# Side-chain swaps at the interface of a nanobody and a bacterial zinc ribbon protein

The target was a bacterial zinc ribbon domain-containing protein.

Target sequence: MEKCPHCRGRLREERTCPRCKTDLRLVLDIETEAQMMAGQAVTGLASGDAAAAAKYAEKSRKLHNTLFSRVLLEFCAAAHINQAFPLPKESR

Starting nanobody sequence: QVQLVESGGGLVQPGGSLRLSCAASGFASDFDLHNWYRQVPGQGLEWVTSILVFGLPFYADSVKGRFTVSRDNPKSTVSLQMNSLKPEDTGVYYCMAEELDGGPEYHWGQGTQVTVSS

In silico complex, binder last:
Amino acid sequence: MEKCPHCRGRLREERTCPRCKTDLRLVLDIETEAQMMAGQAVTGLASGDAAAAAKYAEKSRKLHNTLFSRVLLEFCAAAHINQAFPLPKESR
Amino acid sequence: QVQLVESGGGLVQPGGSLRLSCAASGFASDFDLHNWYRQVPGQGLEWVTSILVFGLPFYADSVKGRFTVSRDNPKSTVSLQMNSLKPEDTGVYYCMAEELDGGPEYHWGQGTQVTVSS
Repeated sequence: MEKCPHCRGRLREERTCPRCKTDLRLVLDIETEAQMMAGQAVTGLASGDAAAAAKYAEKSRKLHNTLFSRVLLEFCAAAHINQAFPLPKESR
Repeated sequence: QVQLVESGGGLVQPGGSLRLSCAASGFASDFDLHNWYRQVPGQGLEWVTSILVFGLPFYADSVKGRFTVSRDNPKSTVSLQMNSLKPEDTGVYYCMAEELDGGPEYHWGQGTQVTVSS
């Protein structure tokens, strides 16, 4: 986050906007958690666990919906679809 | 309890069109991924198309350019426009919804018959 969402003042990693004094802790914590979920999605792709990859990519997107998180989910969802779960709880 | 109901199936001649609908009811949310599968007589299920909650679609190679999937989240419906239908498109079409970020729960409809025959 480079700009305060309230006053548009410049931010350099402050947890409170220096201009308008808005508390930013919750927003910053959400962005950090979204980045951690994205890392877990990449780990899922690397290990061949497409269901885990899609799960964490969607968790990341729901926390912080950006172009990056949508593109990550696109790749993870494609991998998940290709693993073919045609039946409820009876696949395999 | 979530319920999915397919509709719009029927008998059509080759080259014709059909529009399938999948309506979610009960305590339904915007599912992360909606899918269409079809069961060809004498064979297992075949994936046809999927669509993410934000509208990004995926298509099997056999249907690209002929089928278009869309969703209307306020109405909890997913639609499948099927154009230039071929006899090999004949089958029972199932919609399936899933939450990618939740448990491994898959919500299946009961299916709708599509028959493409001269």

All structures and effects on binding described here were predicted by computation, and none was measured at the bench.

## CDR3 and the target's lysines

The first variant had glycine in place of Glu99 and glutamate in place of Asp101, both in the binder's CDR3 (numbering is sequential along each chain). It was predicted to impair binding severely relative to the starting design, which remained the current lead. Glu99 had formed a salt bridge with target Lys62, whereas glycine made no lasting contact. Asp101 had rested against target Glu58, Lys59 and Lys62, with a backbone hydrogen bond to Lys59 and its own salt bridge to Lys62. The longer glutamate retained only that bridge and the packing against Lys59. Either set of losses could have contributed.

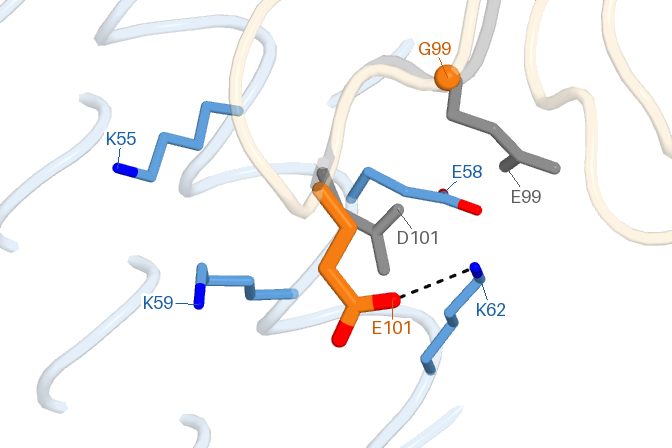
Glycine in place of Glu99 and glutamate in place of Asp101, with old side chains in gray, new ones in orange, and target Lys55, Glu58, Lys59 and Lys62 in blue. These views use one predicted model apiece and draw its polar contacts as dashes; the text follows the consensus of the predictions, so the two can differ.

## The helical surface around target Ile81

With leucine in place of Phe58 in CDR2, the modelled interaction became much weaker. The phenylalanine ring had lain across target Glu74, Ala77, Ala78 and Ile81, and without it the nanobody could not be placed reliably. Alanines leave a shallow, nonpolar surface on a helix, which a broad ring may cover better than a branched side chain can.

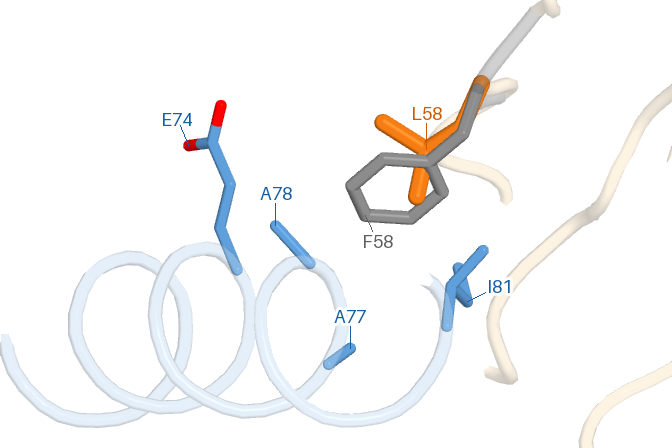
Leucine in place of Phe58, overlaid on the lead's pose beside target Glu74, Ala77, Ala78 and Ile81.

Tryptophan in place of Leu33 in CDR1 was predicted to be strongly deleterious. Leucine had packed against target Ile81. Tryptophan also reached target Ala54, Ala77 and His80 and hydrogen-bonded to the backbone of Ala51, but the nanobody shifted. Binder Asp32 left target Glu58 and Lys62 for a salt bridge with Lys55, and binder Leu52 came against target Glu58. The bulky indole apparently gained its contacts at the expense of a more favorable overall fit.

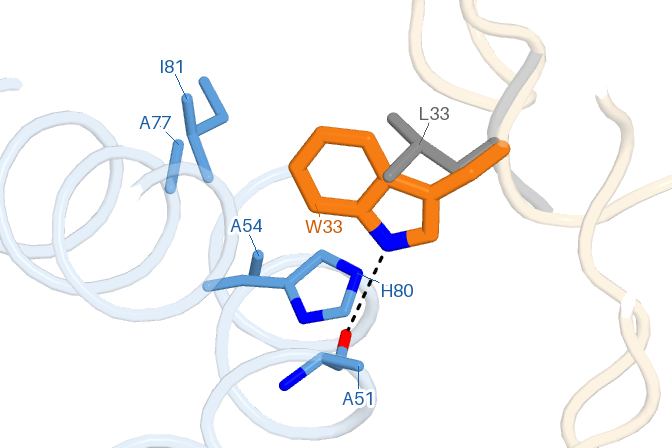
Tryptophan in place of Leu33 near target Ala51, Ala54, Ala77, His80 and Ile81, with the old binder overlaid on the new pose.

The next variant combined isoleucine in place of Phe58 with proline in place of Asp101, and was far less likely to bind, by the model. No dependable binding geometry emerged. Isoleucine removed the ring from the target helix, while proline removed the charge facing target Lys62 and constrained the CDR3 backbone. The two effects could not be separated.

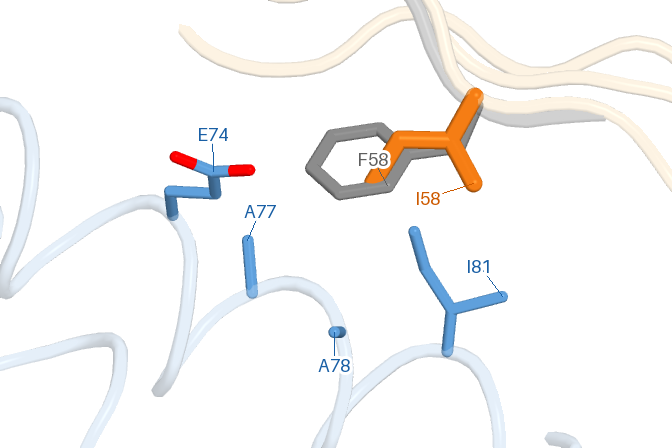
Isoleucine in place of Phe58, overlaid on the lead's pose beside target Glu74, Ala77, Ala78 and Ile81.

Valine in place of Phe58 greatly weakened the modelled interaction and left the nanobody's position uncertain. Valine is hydrophobic, but it was probably too short to span the surface from target Glu74 to Ile81. As with leucine, nonpolar character alone did not seem to be enough.

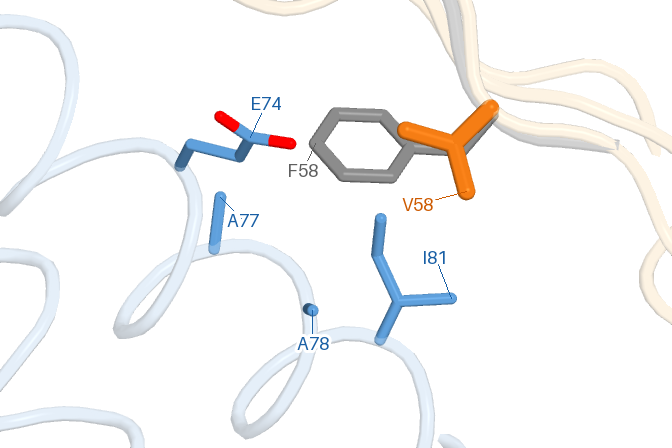
Valine in place of Phe58, superposed on the lead's pose with target Glu74, Ala77, Ala78 and Ile81.

## Target His80, Ile81 and the flanking contacts

Glutamine in place of Glu98 in CDR3 was predicted to impair binding severely. Glutamate had hydrogen-bonded to target His80, and the variant yielded no trustworthy complex for comparison. Glutamine is nearly the same size and can also form hydrogen bonds, so the result suggested a need for the carboxylate itself, a stronger acceptor than a neutral amide.

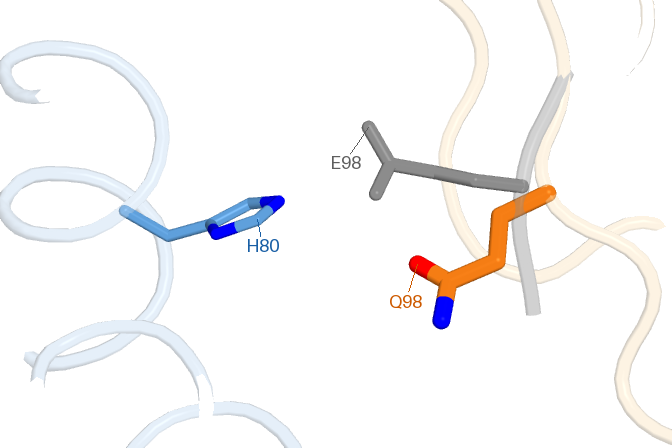
Glutamine in place of Glu98, overlaid on the lead's pose next to target His80.

Serine in place of Asp32 in CDR1, together with aspartate in place of Ser50 in CDR2, was predicted to be highly deleterious. Asp32 had occupied a mixed environment, bridging to target Lys62 while lying against the similarly charged target Glu58. Ser50 had packed against target Ile81. The swaps would remove both an attraction and a repulsion at one site and add a charge at the other, although the new complex was too uncertain to confirm any contacts.

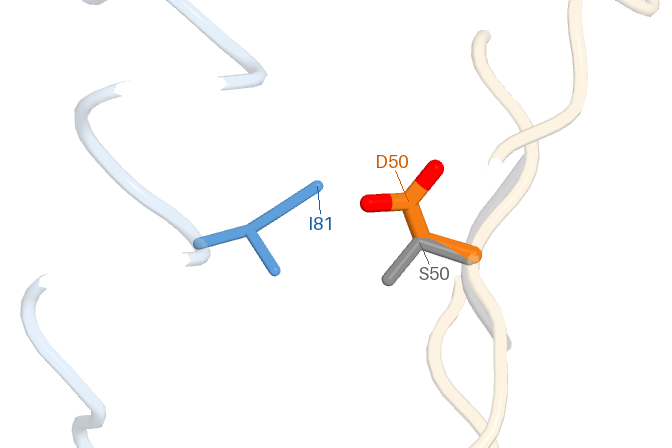
Aspartate in place of Ser50, overlaid on the lead's pose next to target Ile81.

A variant with tyrosine in place of Leu33 and asparagine in place of Leu100 was much less likely to bind, by the model. It had no well-defined position on the target. In the lead, Leu33 had met target Ile81, and Leu100 in CDR3 had met target Ala54 and Glu58. Tyrosine may have been too bulky or asparagine too polar, but neither swap was examined alone.

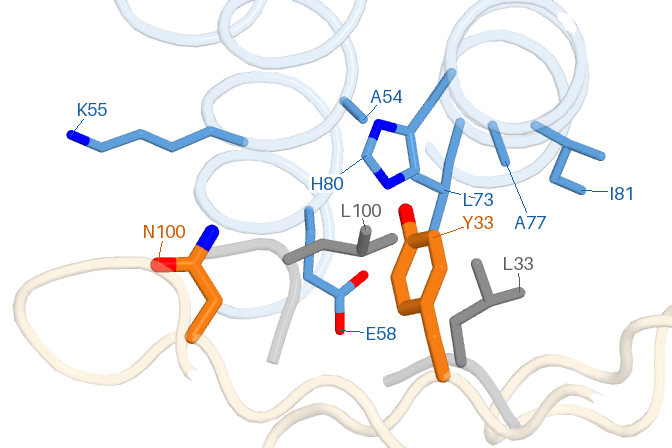
Tyrosine in place of Leu33 and asparagine in place of Leu100, overlaid on the lead's pose with target Ala54, Lys55, Glu58, Leu73, Ala77, His80 and Ile81.

Aspartate in place of Ser50, this time on its own, made the modelled interaction far weaker. The nanobody again lacked a reliable placement, so this swap was damaging even with binder Asp32 intact. A carboxylate pressed against target Ile81 would give up water without gaining a polar partner, which was one plausible cost.

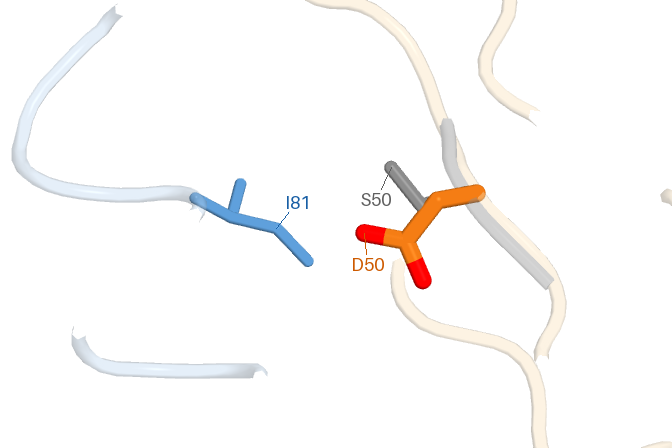
Aspartate in place of Ser50, superposed on the lead's pose with target Ile81.

Valine in place of Ser50 was predicted to impair binding greatly. Although a nonpolar side chain might seem suited to target Ile81, no convincing complex formed. Valine and aspartate are both larger than serine, so limited space, or a need for the serine hydroxyl, explained the two results better than charge did.

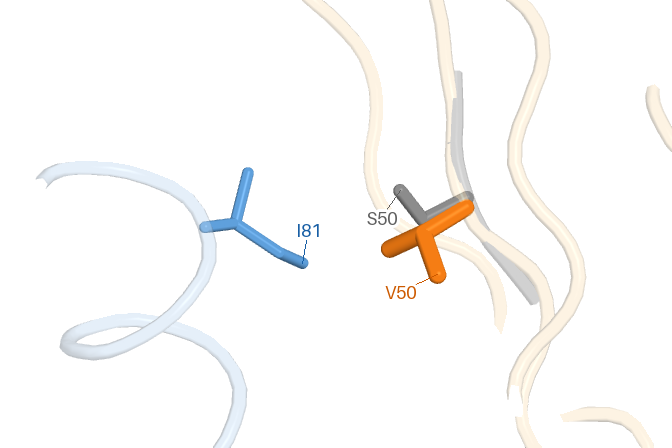
Valine in place of Ser50, overlaid on the lead's pose beside target Ile81.

## The target helix from Arg70 to Ile81

Asparagine in place of Phe54 in CDR2 was paired with tyrosine in place of Glu98, and the modelled interaction became much weaker. Phe54 had packed against target Arg61, Arg70 and Leu73, whose long side chains offer good surfaces for a ring. The variant gave up both this ring and the carboxylate facing target His80. Its arrangement on the target was unresolved, and neither loss could be singled out.

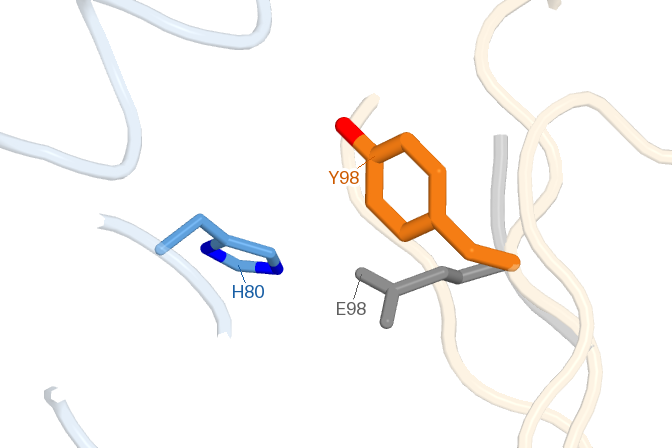
Tyrosine in place of Glu98, overlaid on the lead's pose next to target His80.

Glutamate in place of Val53 and histidine in place of Phe58, both in CDR2, were together predicted to be strongly deleterious. Val53 had only grazed target Glu58 and Arg61, where a new acid would encounter both like and opposite charge. Histidine offered a smaller, more polar ring to the surface around target Ala77 and Ala78. Without a credible complex, the share of each swap remained unknown.

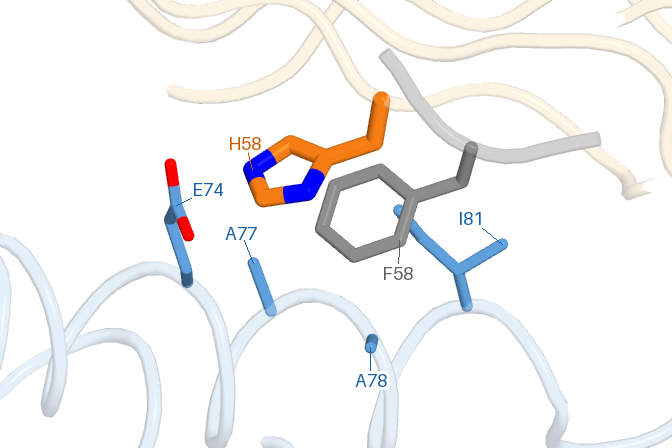
Histidine in place of Phe58, shown with target Glu74, Ala77, Ala78 and Ile81.

With proline in place of Phe58, the nanobody was far less likely to bind, by the model, and found no settled orientation. Proline could hardly reproduce the ring's coverage of the target helix, and it may also have distorted the binder's backbone.

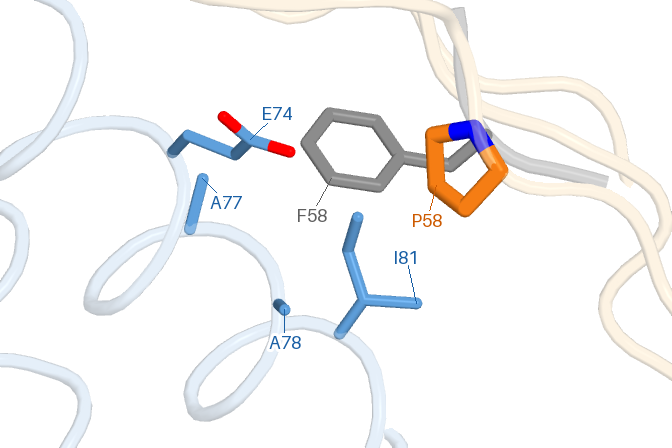
Proline in place of Phe58, overlaid on the lead's pose beside target Glu74, Ala77, Ala78 and Ile81.

Isoleucine in place of Leu56 in CDR2, combined with aspartate in place of Glu98, was predicted to impair binding severely. Leu56 had rested on target Glu74. Both swaps were chemically conservative, yet the complex could no longer be modelled with confidence. The shorter aspartate may have failed to reach target His80, although the altered branching at binder position 56 could also have mattered.

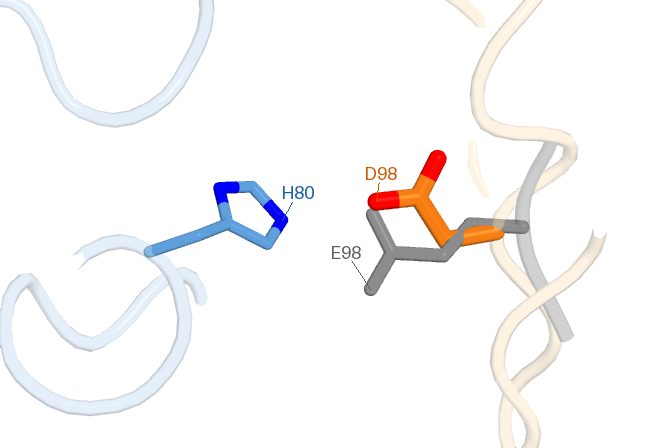
Aspartate in place of Glu98, superposed on the lead's pose with target His80.

## The charged surface from target Glu58 to Lys62

Glutamate in place of Asp101, as a single swap, weakened the modelled interaction, and the starting design remained the current lead. Glutamate still packed against target Lys59 and Lys62 and bridged to Lys62, but it lost the contact with target Glu58 and the backbone hydrogen bond to Lys59. Binder Glu99 also lost its salt bridge to Lys62. Since the charge was unchanged, the shorter acid appeared to fit better. The penalty was milder than in the first variant, implying that glycine at position 99 had added a cost there.

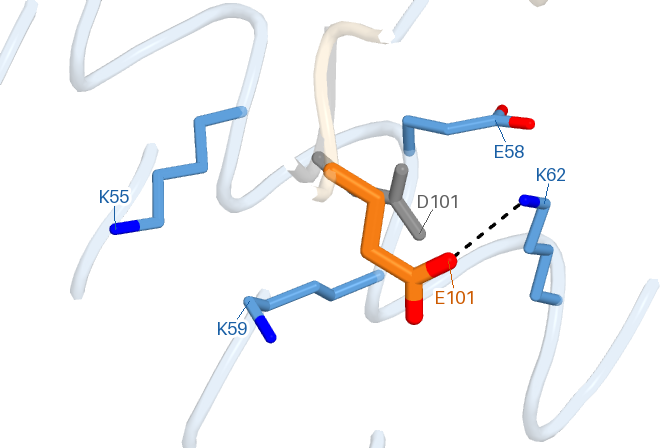
Glutamate in place of Asp101, shown with target Lys55, Glu58, Lys59 and Lys62.

Serine in place of Val53 was predicted to improve binding, and this variant became the current lead. Like valine, serine only brushed target Glu58 and Arg61, so the contacts did not explain the gain. A small polar side chain may simply have been better suited to this charged edge of the interface.

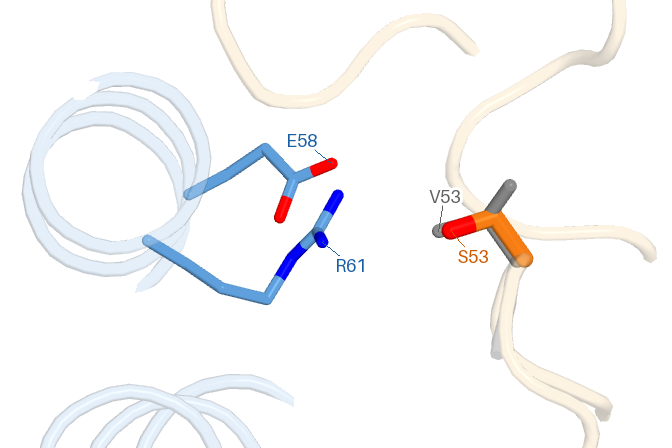
Serine in place of Val53, shown with target Glu58 and Arg61.

## CDR2 and the helix bearing target Glu74

Tyrosine in place of Phe54 and phenylalanine in place of Leu56 were added to the Ser53 lead. The modelled interaction got stronger, and both swaps were carried forward. Tyr54 preserved the packing against target Arg61, Arg70 and Leu73, added packing against Glu74, and hydrogen-bonded to Glu74 and the Arg70 backbone. Phe56 lay against target Glu74, as leucine had, while binder Leu52 exchanged its contact with target Ala77 for one with Glu74. Adding a hydroxyl while keeping the ring was a plausible source of the gain, but the contributions of the two swaps were not isolated.

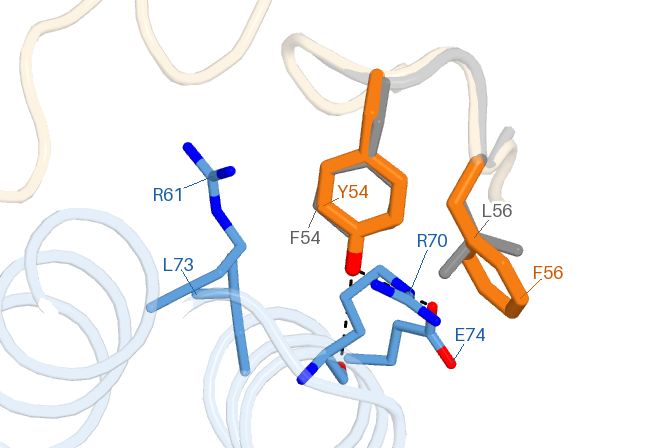
Tyrosine in place of Phe54 and phenylalanine in place of Leu56, shown with target Arg61, Arg70, Leu73 and Glu74.

Threonine in place of Phe58 was predicted to be highly deleterious relative to this new lead and was not retained. The nanobody could not be positioned with any certainty. A small, partly polar side chain presumably left target Ala77, Ala78 and Ile81 poorly covered, and the earlier CDR2 swaps did not compensate.

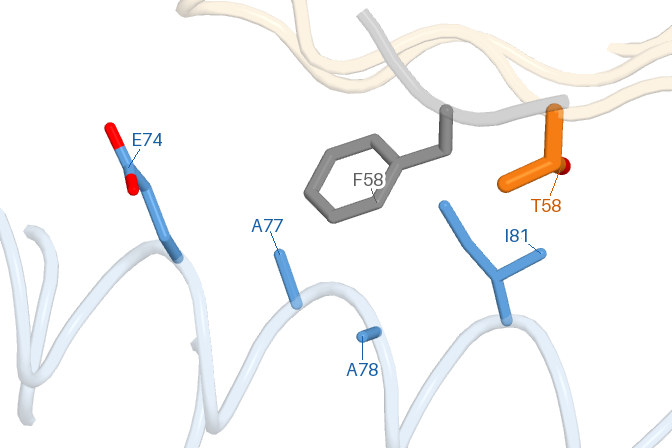
Threonine in place of Phe58, shown with target Glu74, Ala77, Ala78 and Ile81.

Prolines in place of both Ser50 and Glu98 made the nanobody much less likely to bind, by the model, and the current lead was unchanged. The swaps removed the serine beside target Ile81 and the hydrogen-bonding partner of target His80, and no reliable complex resulted. Either loss, or strain in the binder's backbone, could have been responsible.

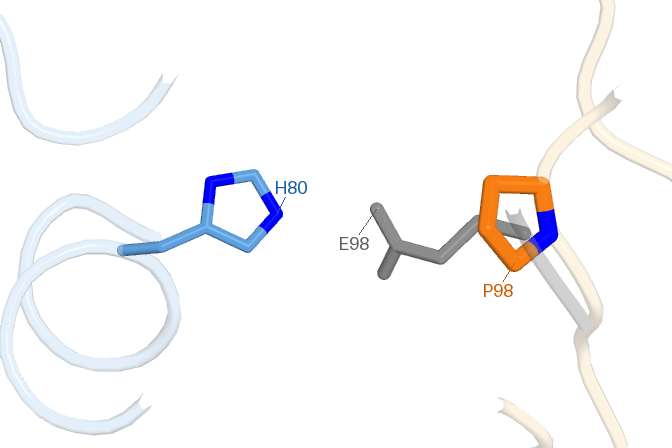
Proline in place of Glu98, overlaid on the lead's pose next to target His80.

## The interface as a whole

The best design by prediction carried serine in place of Val53, tyrosine in place of Phe54 and phenylalanine in place of Leu56.

Final nanobody sequence: QVQLVESGGGLVQPGGSLRLSCAASGFASDFDLHNWYRQVPGQGLEWVTSILSYGFPFYADSVKGRFTVSRDNPKSTVSLQMNSLKPEDTGVYYCMAEELDGGPEYHWGQGTQVTVSS

It was predicted to bind better than the starting design, and its interface was modelled with confidence. In this complex, binder Ser53 hydrogen-bonded to target Arg61, a contact not evident when the serine was introduced. The salt bridge from binder Glu99 to target Lys62 no longer appeared.

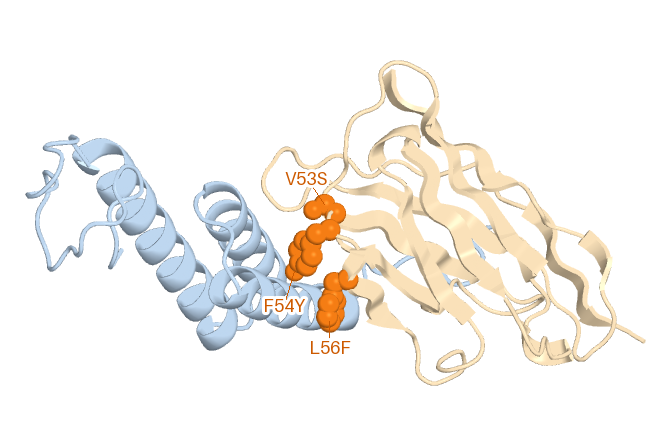
The whole final complex, with the target in pale blue, the binder in pale orange and the side chains that differ from the start as orange spheres.

Overall, the predictions favored a binder that laid aromatic CDR2 side chains along the target helix from Arg70 to Ile81. Phenylalanine at binder position 58 was the clearest preference, since leucine, valine, proline and threonine each carried a large predicted penalty. Tyr54 and Phe56 were favored as a pair around target Glu74, and serine was preferred to valine at position 53, near target Arg61. Beside target Ile81, the model favored keeping the binder's small Ser50 and medium-sized Leu33, with framework Trp47 also in contact.

In CDR3, the predictions favored specific acids: glutamate at position 98 for target His80, and the shorter aspartate at position 101 for target Lys59 and Lys62. They argued against neutralizing Glu98, lengthening Asp101, enlarging the side chains at positions 33 and 50, or giving up the ring at position 58. The predicted gains came from adjusting the tip of CDR2 while leaving those positions intact.